# A nanobody against the strand surface of PMI1

The binder covers a patch of beta strands and neighboring loops on *Arabidopsis thaliana* PLASTID MOVEMENT IMPAIRED 1 (PMI1). This surface offers an exposed strand edge, several glutamates and a scattering of hydrophobic side chains.

Target sequence: LVRIGMQKLSCLLSVEVVAAQNLPASMNGLRLGVCVRKKETKDGAVQTMPCRVSQGSADFEETLFIKCHVYYSPANGKGSPAKFEARPFLFYLFAVDAKELEFGRHVVDLSELIQESVEKMNYEGARVRQWDMNWGLSGKAKGGELALKLGFQI

Starting nanobody (VHH): EVQLVESGGGLVQPGGSLRLSCAASGFTFSSEYWIGWVRRAPGKGEELVARISGSGDSTSYANSVKGRFTISADISKNTAYLQMNSLRVEDTAVYYCARDTGYELDFDYWGQGTLVTVSS

The two are predicted to dock like this:
């Protein structure tokens, strides 16, 4: 498919995986990972090294960098802002040795982050390039949270 | 037979730089394999430093080295590199190159290691 009038923006998505925390005691000793992938494909998943739960926390302290492209229609003269095509990513915590366990899934659209960054620059003169996420977990991890910091570079 | 050969270690002062190389043979870099650098300091276990997918599209870094170290690969030379800048005394370790399938979260082949010493 040809995207007439659109340009290709090469991006580097950064995912700082801080910790999974406030986990139930029943999860102590499990090895956990965090996976990030494009929502549309099953290939190209990127995941952290395993991290063992101790005292209700798995402290990943690892940053993933993923090359991707975002297509956009450039601003066209005197007031039409750039419009970015959707680029959703799927994020989930998993247990390395018990992959059947589900702890919830989260979707972040990189195009929305880019759009927010552009809008803040245009209307407030501020650059917003980092988003702190604290996502509630489900299933066996209910009551726990996954802490991430998302960003991008162009 | 799969082999990984590290080079580029040495003695450097804090704030200095080194570039490590990992020449691979017995397989070619591809989307099926990741190449990583793992280090072991005296009295400490193994610590992930950085990983790169065989395609070069994705990387991973321990937060302790993010922004200071850069992993890269030259597919035509079947070689991975670790550029280490702003070195600190705590970066002193033996650095091993290792191969990972990306699905097992485990390294199946290791090099012999190259020593990096950061000292005044």
């Amino acid at each position: 498919l040809v995207r007439i009038g659109m340009q290709k923006l090469s991006c580097l998505l950064s995912v700082e995986v801080v910790a999974a925390q406030n986990l139930p005691a029943s999860m102590n000793g499990l090895r956990l990972g965090v996976c990030v992938r494009k929502k549309e494909t099953k290939d190209g998943a990127v995941q952290t090294m395993p991290c063992r739960v101790s005292q209700g926390s798995a402290d990943f302290e690892e940053t993933l960098f993923i090359k991707c492209h975002v297509y956009y229609s450039p601003a066209n003269g005197k007031g039409s802002p750039a419009k970015f095509e959707a680029r959703p990513f799927l994020f989930y915590l998993f247990a390395v040795d018990a992959k059947e366990l589900e702890f919830g899934r989260h979707v972040v659209d990189l195009s929305e982050l880019i759009q927010e960054s552009v809008e803040k620059m245009n209307y407030e003169g501020a650059r917003v390039r980092q988003w702190d996420m604290n996502w509630g977990l489900s299933g066996k991890a209910k009551g726990g949270e996954l802490a991430l910091k998302l960003g991008f570079q162009i | 037979e799969v082999q990984l050969v590290e080079s580029g270690g040495g003695l450097v002062q804090p704030g200095g730089s080194l570039r490590l190389s990992c020449a691979a043979s017995g397989f070619t870099f591809s989307s099926e394999y990741w190449i990583g650098w793992v280090r072991r300091a005296p009295g400490k276990g193994e610590e992930l430093v950085a990983r790169i997918s065989g395609s070069g599209d994705s990387t991973s870094y321990a937060n302790s080295v993010k922004g200071r170290f850069t992993i890269s690969a030259d597919i035509s030379k079947n070689t991975a590199y670790l550029q280490m800048n702003s070195l600190r005394v705590e970066d002193t370790a033996v650095y091993y190159c290792a191969r990972d399938t990306g699905y097992e979260l485990d390294f199946d082949y290791w090099g012999q290691g190259t020593l990096v010493t950061v000292s005044s």

All structures and outcomes here are computed rather than measured, so real binding may differ. Residues are numbered sequentially along each chain, not by an antibody scheme. Every swap is made in the binder, and each trial is compared with the parent sequence, the best design up to that point.

In the starting model, binder D57, T59, Y61 and N63 make backbone hydrogen bonds to target K67, F65, T63 and E61, respectively. CDR3 lies against target Q47 to P50.

## CDR3 and the surface around target V46

Q: Binder S31 has no lasting contact, while L105 rests against target Q47, P50 and F94. What does S31K+L105Y do?

A: The pair is predicted to make little difference and is not kept. Y105 retains the leucine's partners, reaches target V96 and hydrogen-bonds to target Q47, while K31 finds no partner. Extra contacts alone do not guarantee a gain.

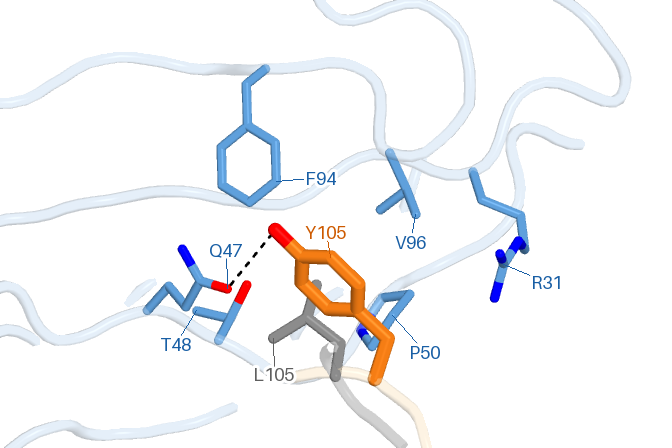
L105Y is shown with target R31, Q47, T48, P50, F94 and V96, with the old side chain gray, the new one orange and target residues blue. These views use one predicted model apiece and draw its polar contacts as dashes; the text goes by what most predictions agree on, which may be fewer bonds.

Q: Binder D100 has no stable partner on the target. How does D100Y fare?

A: The predicted effect is neutral, so the parent sequence stays. Y100 only grazes target M49. Binder Y103 gains contacts with target A45 to Q47 while W34, K66 and L105 each lose some packing, so the changes may cancel.

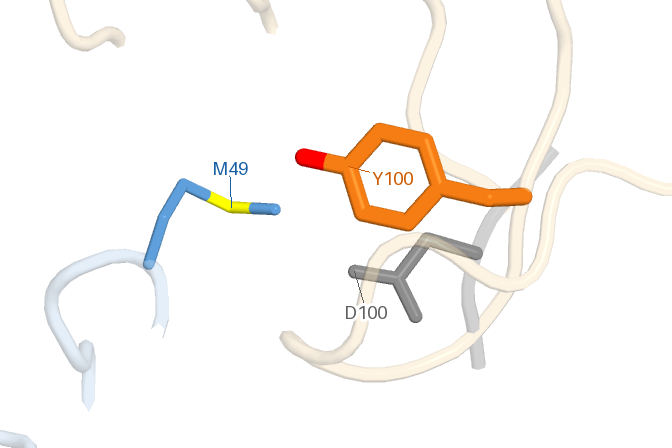
D100Y is shown beside target M49.

Q: Binder S58 brushes target V46, F65 and I66, the G102 backbone hydrogen-bonds to target Q47, and T101 and E104 lack lasting contacts. What follows from S58Y+T101S+G102P+E104L?

A: The set is predicted to be harmless but brings no gain, and is dropped. Y58 lies against target G44, V46 and I66 and hydrogen-bonds to the G44 backbone. P102 preserves the bond to target Q47, while S101 and L104 remain unengaged.

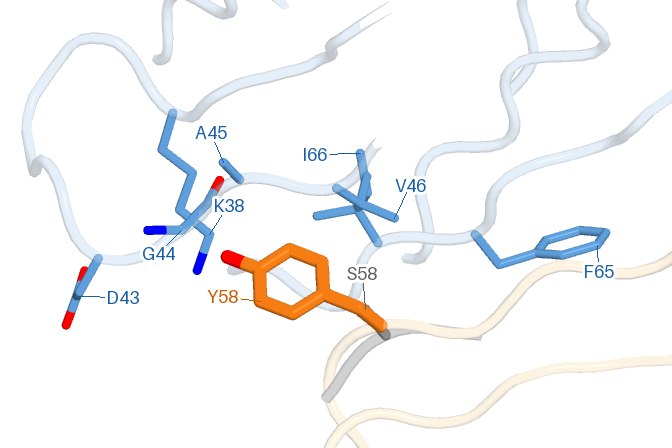
S58Y is shown with target K38, D43 to V46, F65 and I66.

Q: Binder W34 leans on target V46, and L105 on target Q47, P50 and F94. What is expected of W34F+L105M?

A: It is expected to hurt badly and is discarded. F34 still meets target V46, but M105 shifts to target T48, M49 and P50, and binder R51 loses its packing against M49. The smaller ring or the more flexible methionine may unsettle this patch, though the trial cannot separate them.

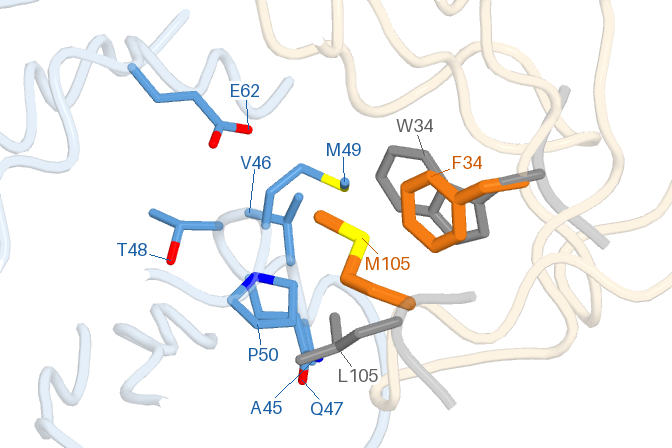
W34F+L105M is shown with target A45 to P50 and E62.

## The framework contact and the CDR loops

Q: Binder K66 forms a salt bridge with target E16 and contacts target T63 and F65. S58 skims target V46, F65 and I66, and L105 covers target Q47, P50 and F94. How does S58Y+K66A+L105Y compare?

A: It is computed to be favorable and becomes the parent sequence. Y58 spreads over target G44, A45, V46 and I66. Y105 lies along target T48 to P50 and hydrogen-bonds to target E62, while A66 gives up the salt bridge. The broad rings plausibly bury more surface, but each appeared earlier without a gain, so the credit belongs to the combination.

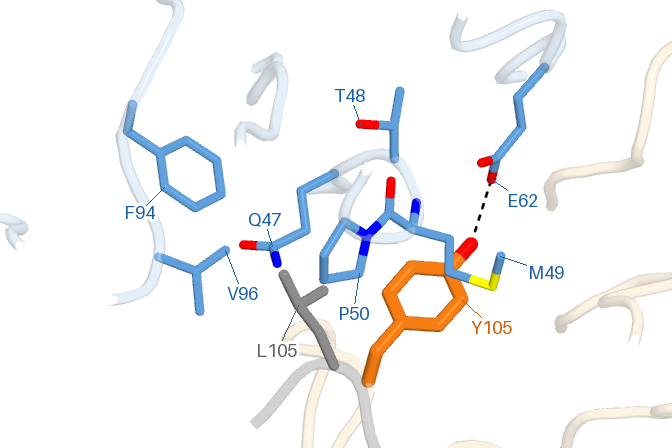
L105Y is shown with target Q47 to P50, E62, F94 and V96.

Q: Binder W34 touches target V46, and T59 pairs with the target F65 backbone. Y103 contacts target R37 and A45 to Q47, and Y105 contacts target T48 to P50 and E62. What does W34Y+T59S+Y103S+Y105S do?

A: The predicted effect is negative, and the swaps are dropped. S59 keeps the backbone pairing, Y34 adds a hydrogen bond to target A45, and both CDR3 serines bond to target Q47. These polar contacts may not repay the loss of aromatic bulk, although no single swap can be blamed.

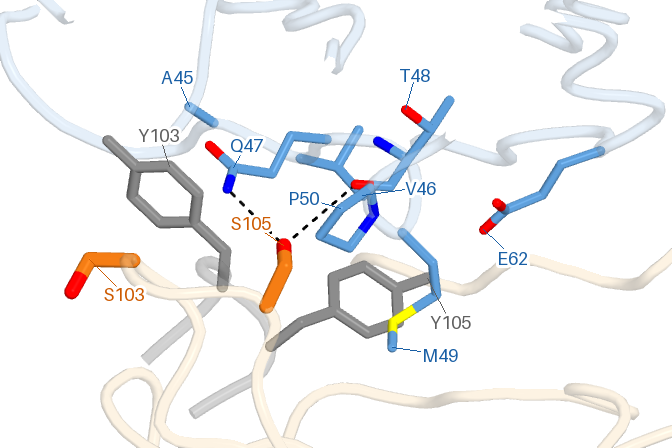
Y103S+Y105S is shown with target A45 to P50 and E62.

Q: Binder Y103 contacts target R37 and A45 to Q47, and E104 touches target Q47. T101, G102 and D106 have no regular partners. What comes of T101S+G102P+Y103E+E104L+D106S?

A: This set is predicted to be helpful and is carried forward. The P102 backbone bonds to target Q47 and S106 grazes target M49, but S101, E103 and L104 make no lasting contact. Binder R51 regains its packing with target M49 and its salt bridge to target E62, as Y105 moves toward target F94. A reshaped loop, perhaps stiffened by proline, may seat these neighbors better. However, three of the swaps appeared earlier without benefit, so context seems to matter.

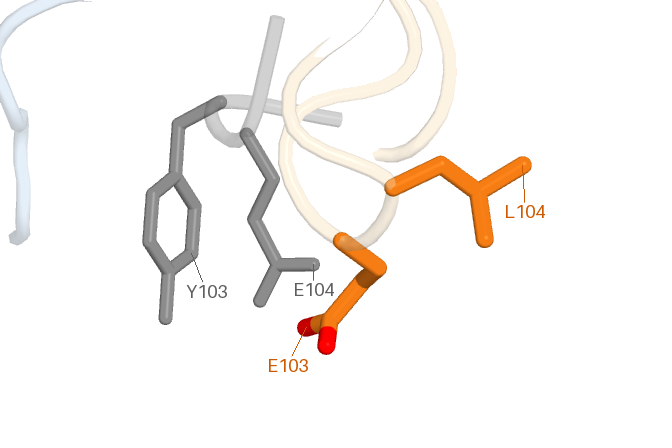
Y103E+E104L is shown with the old binder laid onto the new pose and no target residue near enough to draw.

## The CDR1 rim and the patch around target M49

Q: Neither binder E32 nor L104 holds on to the target. What is the effect of E32N+L104E?

A: It is computed to be unfavorable, so the parent sequence stands. The new residues also lack stable partners, and the contacts do not explain the result.

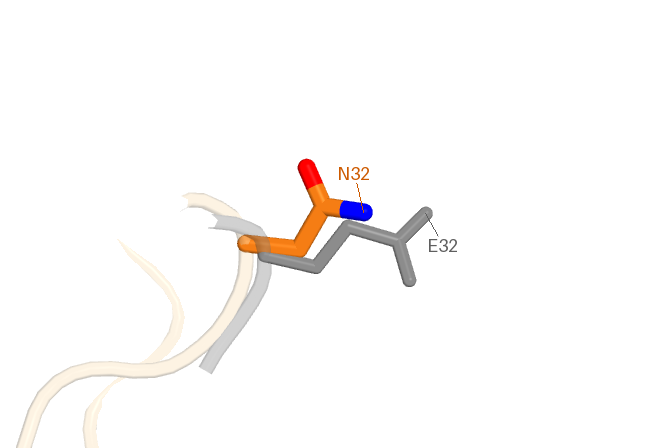
E32N is shown with no target residue in drawing range.

Q: Binder R51 bonds to the target Q47 backbone, lies against target M49 and pairs with target E62. D57 contacts target K67, and Y105 covers target Q47, P50, F94, V96 and K99. How does R51M+D57E+Y105F fare?

A: It is predicted to be very harmful and is rejected. The binder can no longer be placed reliably, so no new contacts can be described. Methionine cannot replace arginine's salt bridge, which is a plausible cause, but the other swaps may contribute.

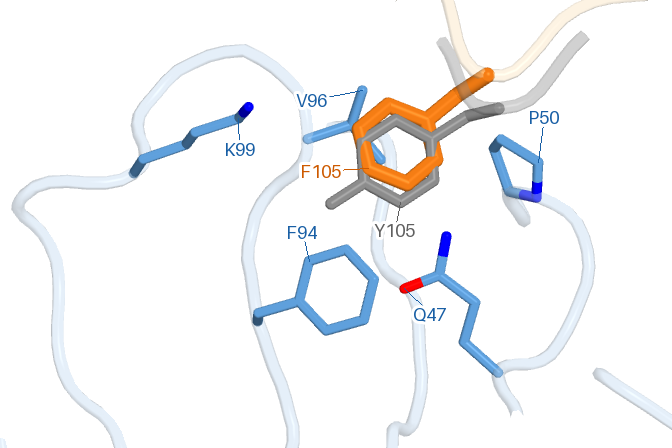
Y105F is shown with target Q47, P50, F94, V96 and K99.

Q: Binder F29, S31 and E32 all lack persistent target contacts. What does F29V+S31R+E32N change?

A: It is expected neither to help nor to hurt, and is not kept. R31 forms a salt bridge with target D43, while V29 and N32 stay unengaged. A charge pair at the rim may add little because water competes for both partners.

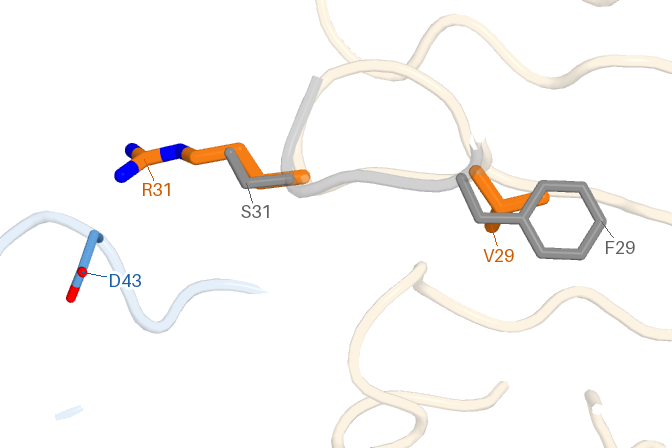
F29V+S31R is shown with target D43.

Q: Binder F29, D100 and L104 have no stable target partners. What follows from F29V+D100Y+L104E?

A: The predicted effect is positive, and all three swaps enter the parent sequence. Only Y100 gains a contact, settling against target M49, and aromatic rings generally suit methionine. D100Y alone was neutral in the starting design, so the remodelled CDR3 may now position the ring better. Its contribution is not isolated here.

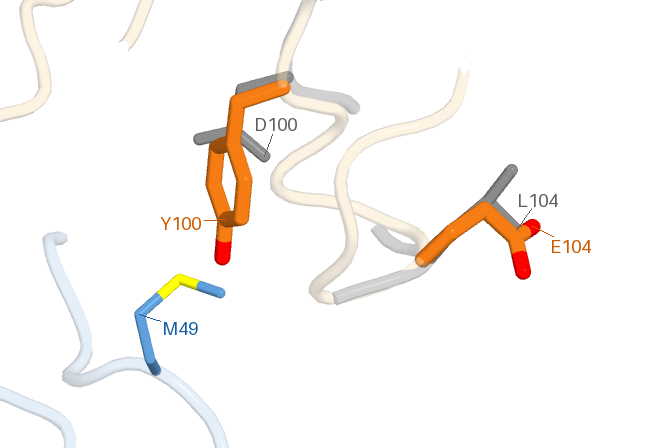
D100Y+L104E is shown with target M49.

Q: Binder V29, E32 and E103 make no sustained contact with the target. How does V29F+E32R+E103Y compare?

A: The computed effect is about neutral, leaving the parent sequence in place. None of the new side chains engages the target, which may be why, although binder Y58 gains a hydrogen bond to the target G44 backbone.

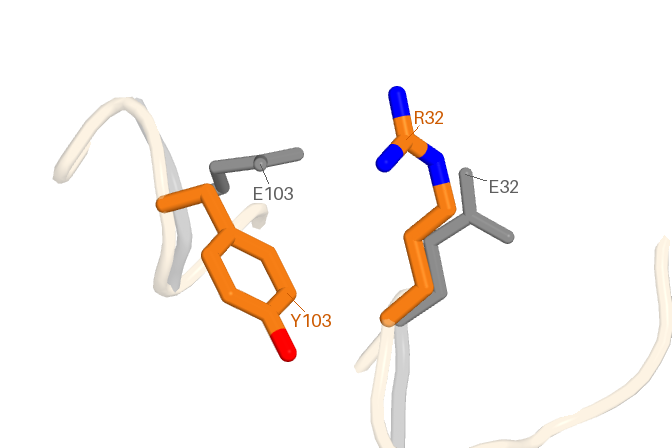
E32R+E103Y is shown with no target residue close enough to draw.

## CDR2 at the strand edge, and the outer loop positions

Q: Binder R51 engages target Q47, M49 and E62, while D57 rests against target K67 and pairs with its backbone. What does R51I+D57F do?

A: The pair is computed to be strongly unfavorable and is discarded. Again the model finds no dependable placement. Both trials with this result change positions 51 and 57, so either could be responsible.

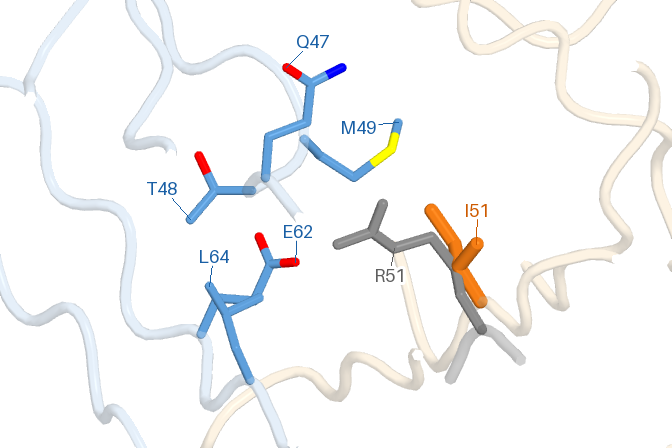
R51I is shown with target Q47, T48, M49, E62 and L64.

Q: Binder D57 has a backbone hydrogen bond and packing with target K67. What is expected of D57Y alone?

A: It is predicted to be harmless, with no gain, and is not adopted. Y57 keeps both interactions, probably because backbone pairing depends little on the side chain. Since an aromatic ring is tolerated here, losing R51 becomes the likelier cause of the two unplaceable designs.

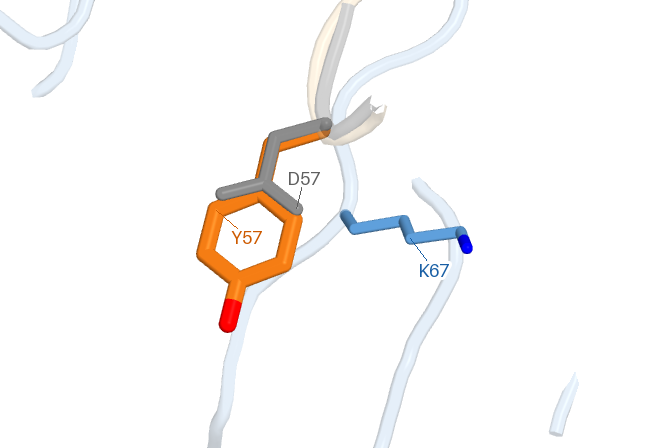
D57Y is shown beside target K67.

Q: Binder V29, E32 and E103 still lack regular target partners. What comes of V29I+E32N+E103S?

A: Little change is predicted, and the parent sequence is retained. The replacements also make no lasting contact, consistent with fairly tolerant positions outside the interface.

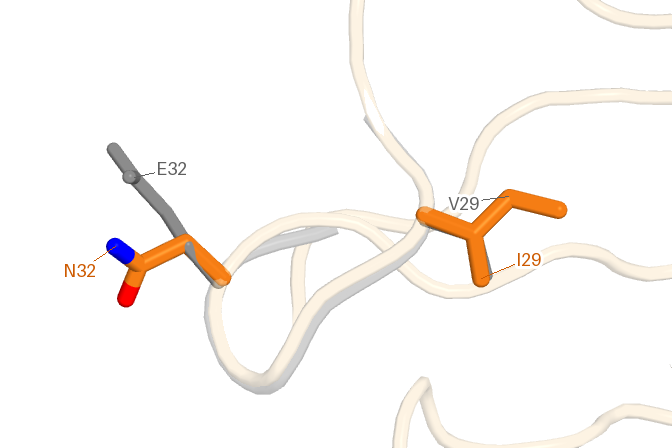
V29I+E32N is shown with no target residue near enough to include.

## The whole interface

The best design carries F29V+S58Y+K66A+D100Y+T101S+G102P+Y103E+L105Y+D106S, with position 104 back at its original glutamate. It is computed to be far more favorable than the starting nanobody, and its interface is modelled with confidence.

Final sequence: EVQLVESGGGLVQPGGSLRLSCAASGFTVSSEYWIGWVRRAPGKGEELVARISGSGDYTSYANSVAGRFTISADISKNTAYLQMNSLRVEDTAVYYCARYSPEEYSFDYWGQGTLVTVSS

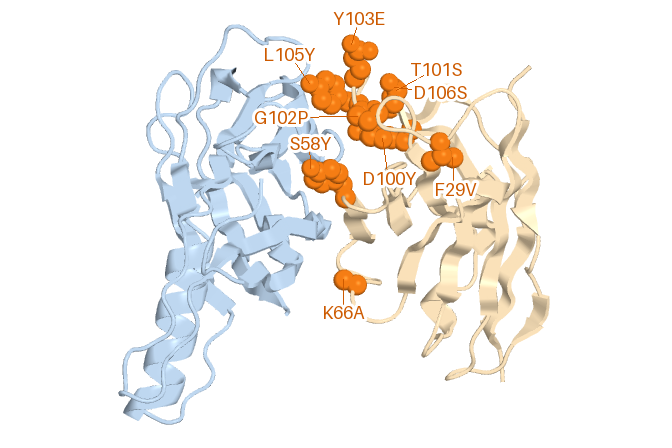
The final complex is shown with the target pale blue, the binder pale orange and side chains that differ from the start as orange spheres.

The predictions favor a binder that pairs with the target strand from E61 to K67 through the backbones of binder positions 57, 59, 61 and 63. The small polar residues S60 and N63 add hydrogen bonds to target E62, E16 and T63. Binder position 51 appears to need arginine, which links target Q47, M49 and E62, whereas the salt bridge from binder K66 seems dispensable.

Around this core, the predictions favor aromatic side chains in combination: W34 and Y58 at target V46, Y100 and F107 at target M49, and Y105 across target Q47, P50, F94 and V96. The favored CDR3 also carries P102, whose backbone bonds to target Q47.

They argue against hydrophobic replacements for R51 and against shrinking W34 while placing methionine or serine at binder position 105, though both warnings rest on grouped swaps. Adding positive charge to CDR1 brings no predicted gain in the combinations tried.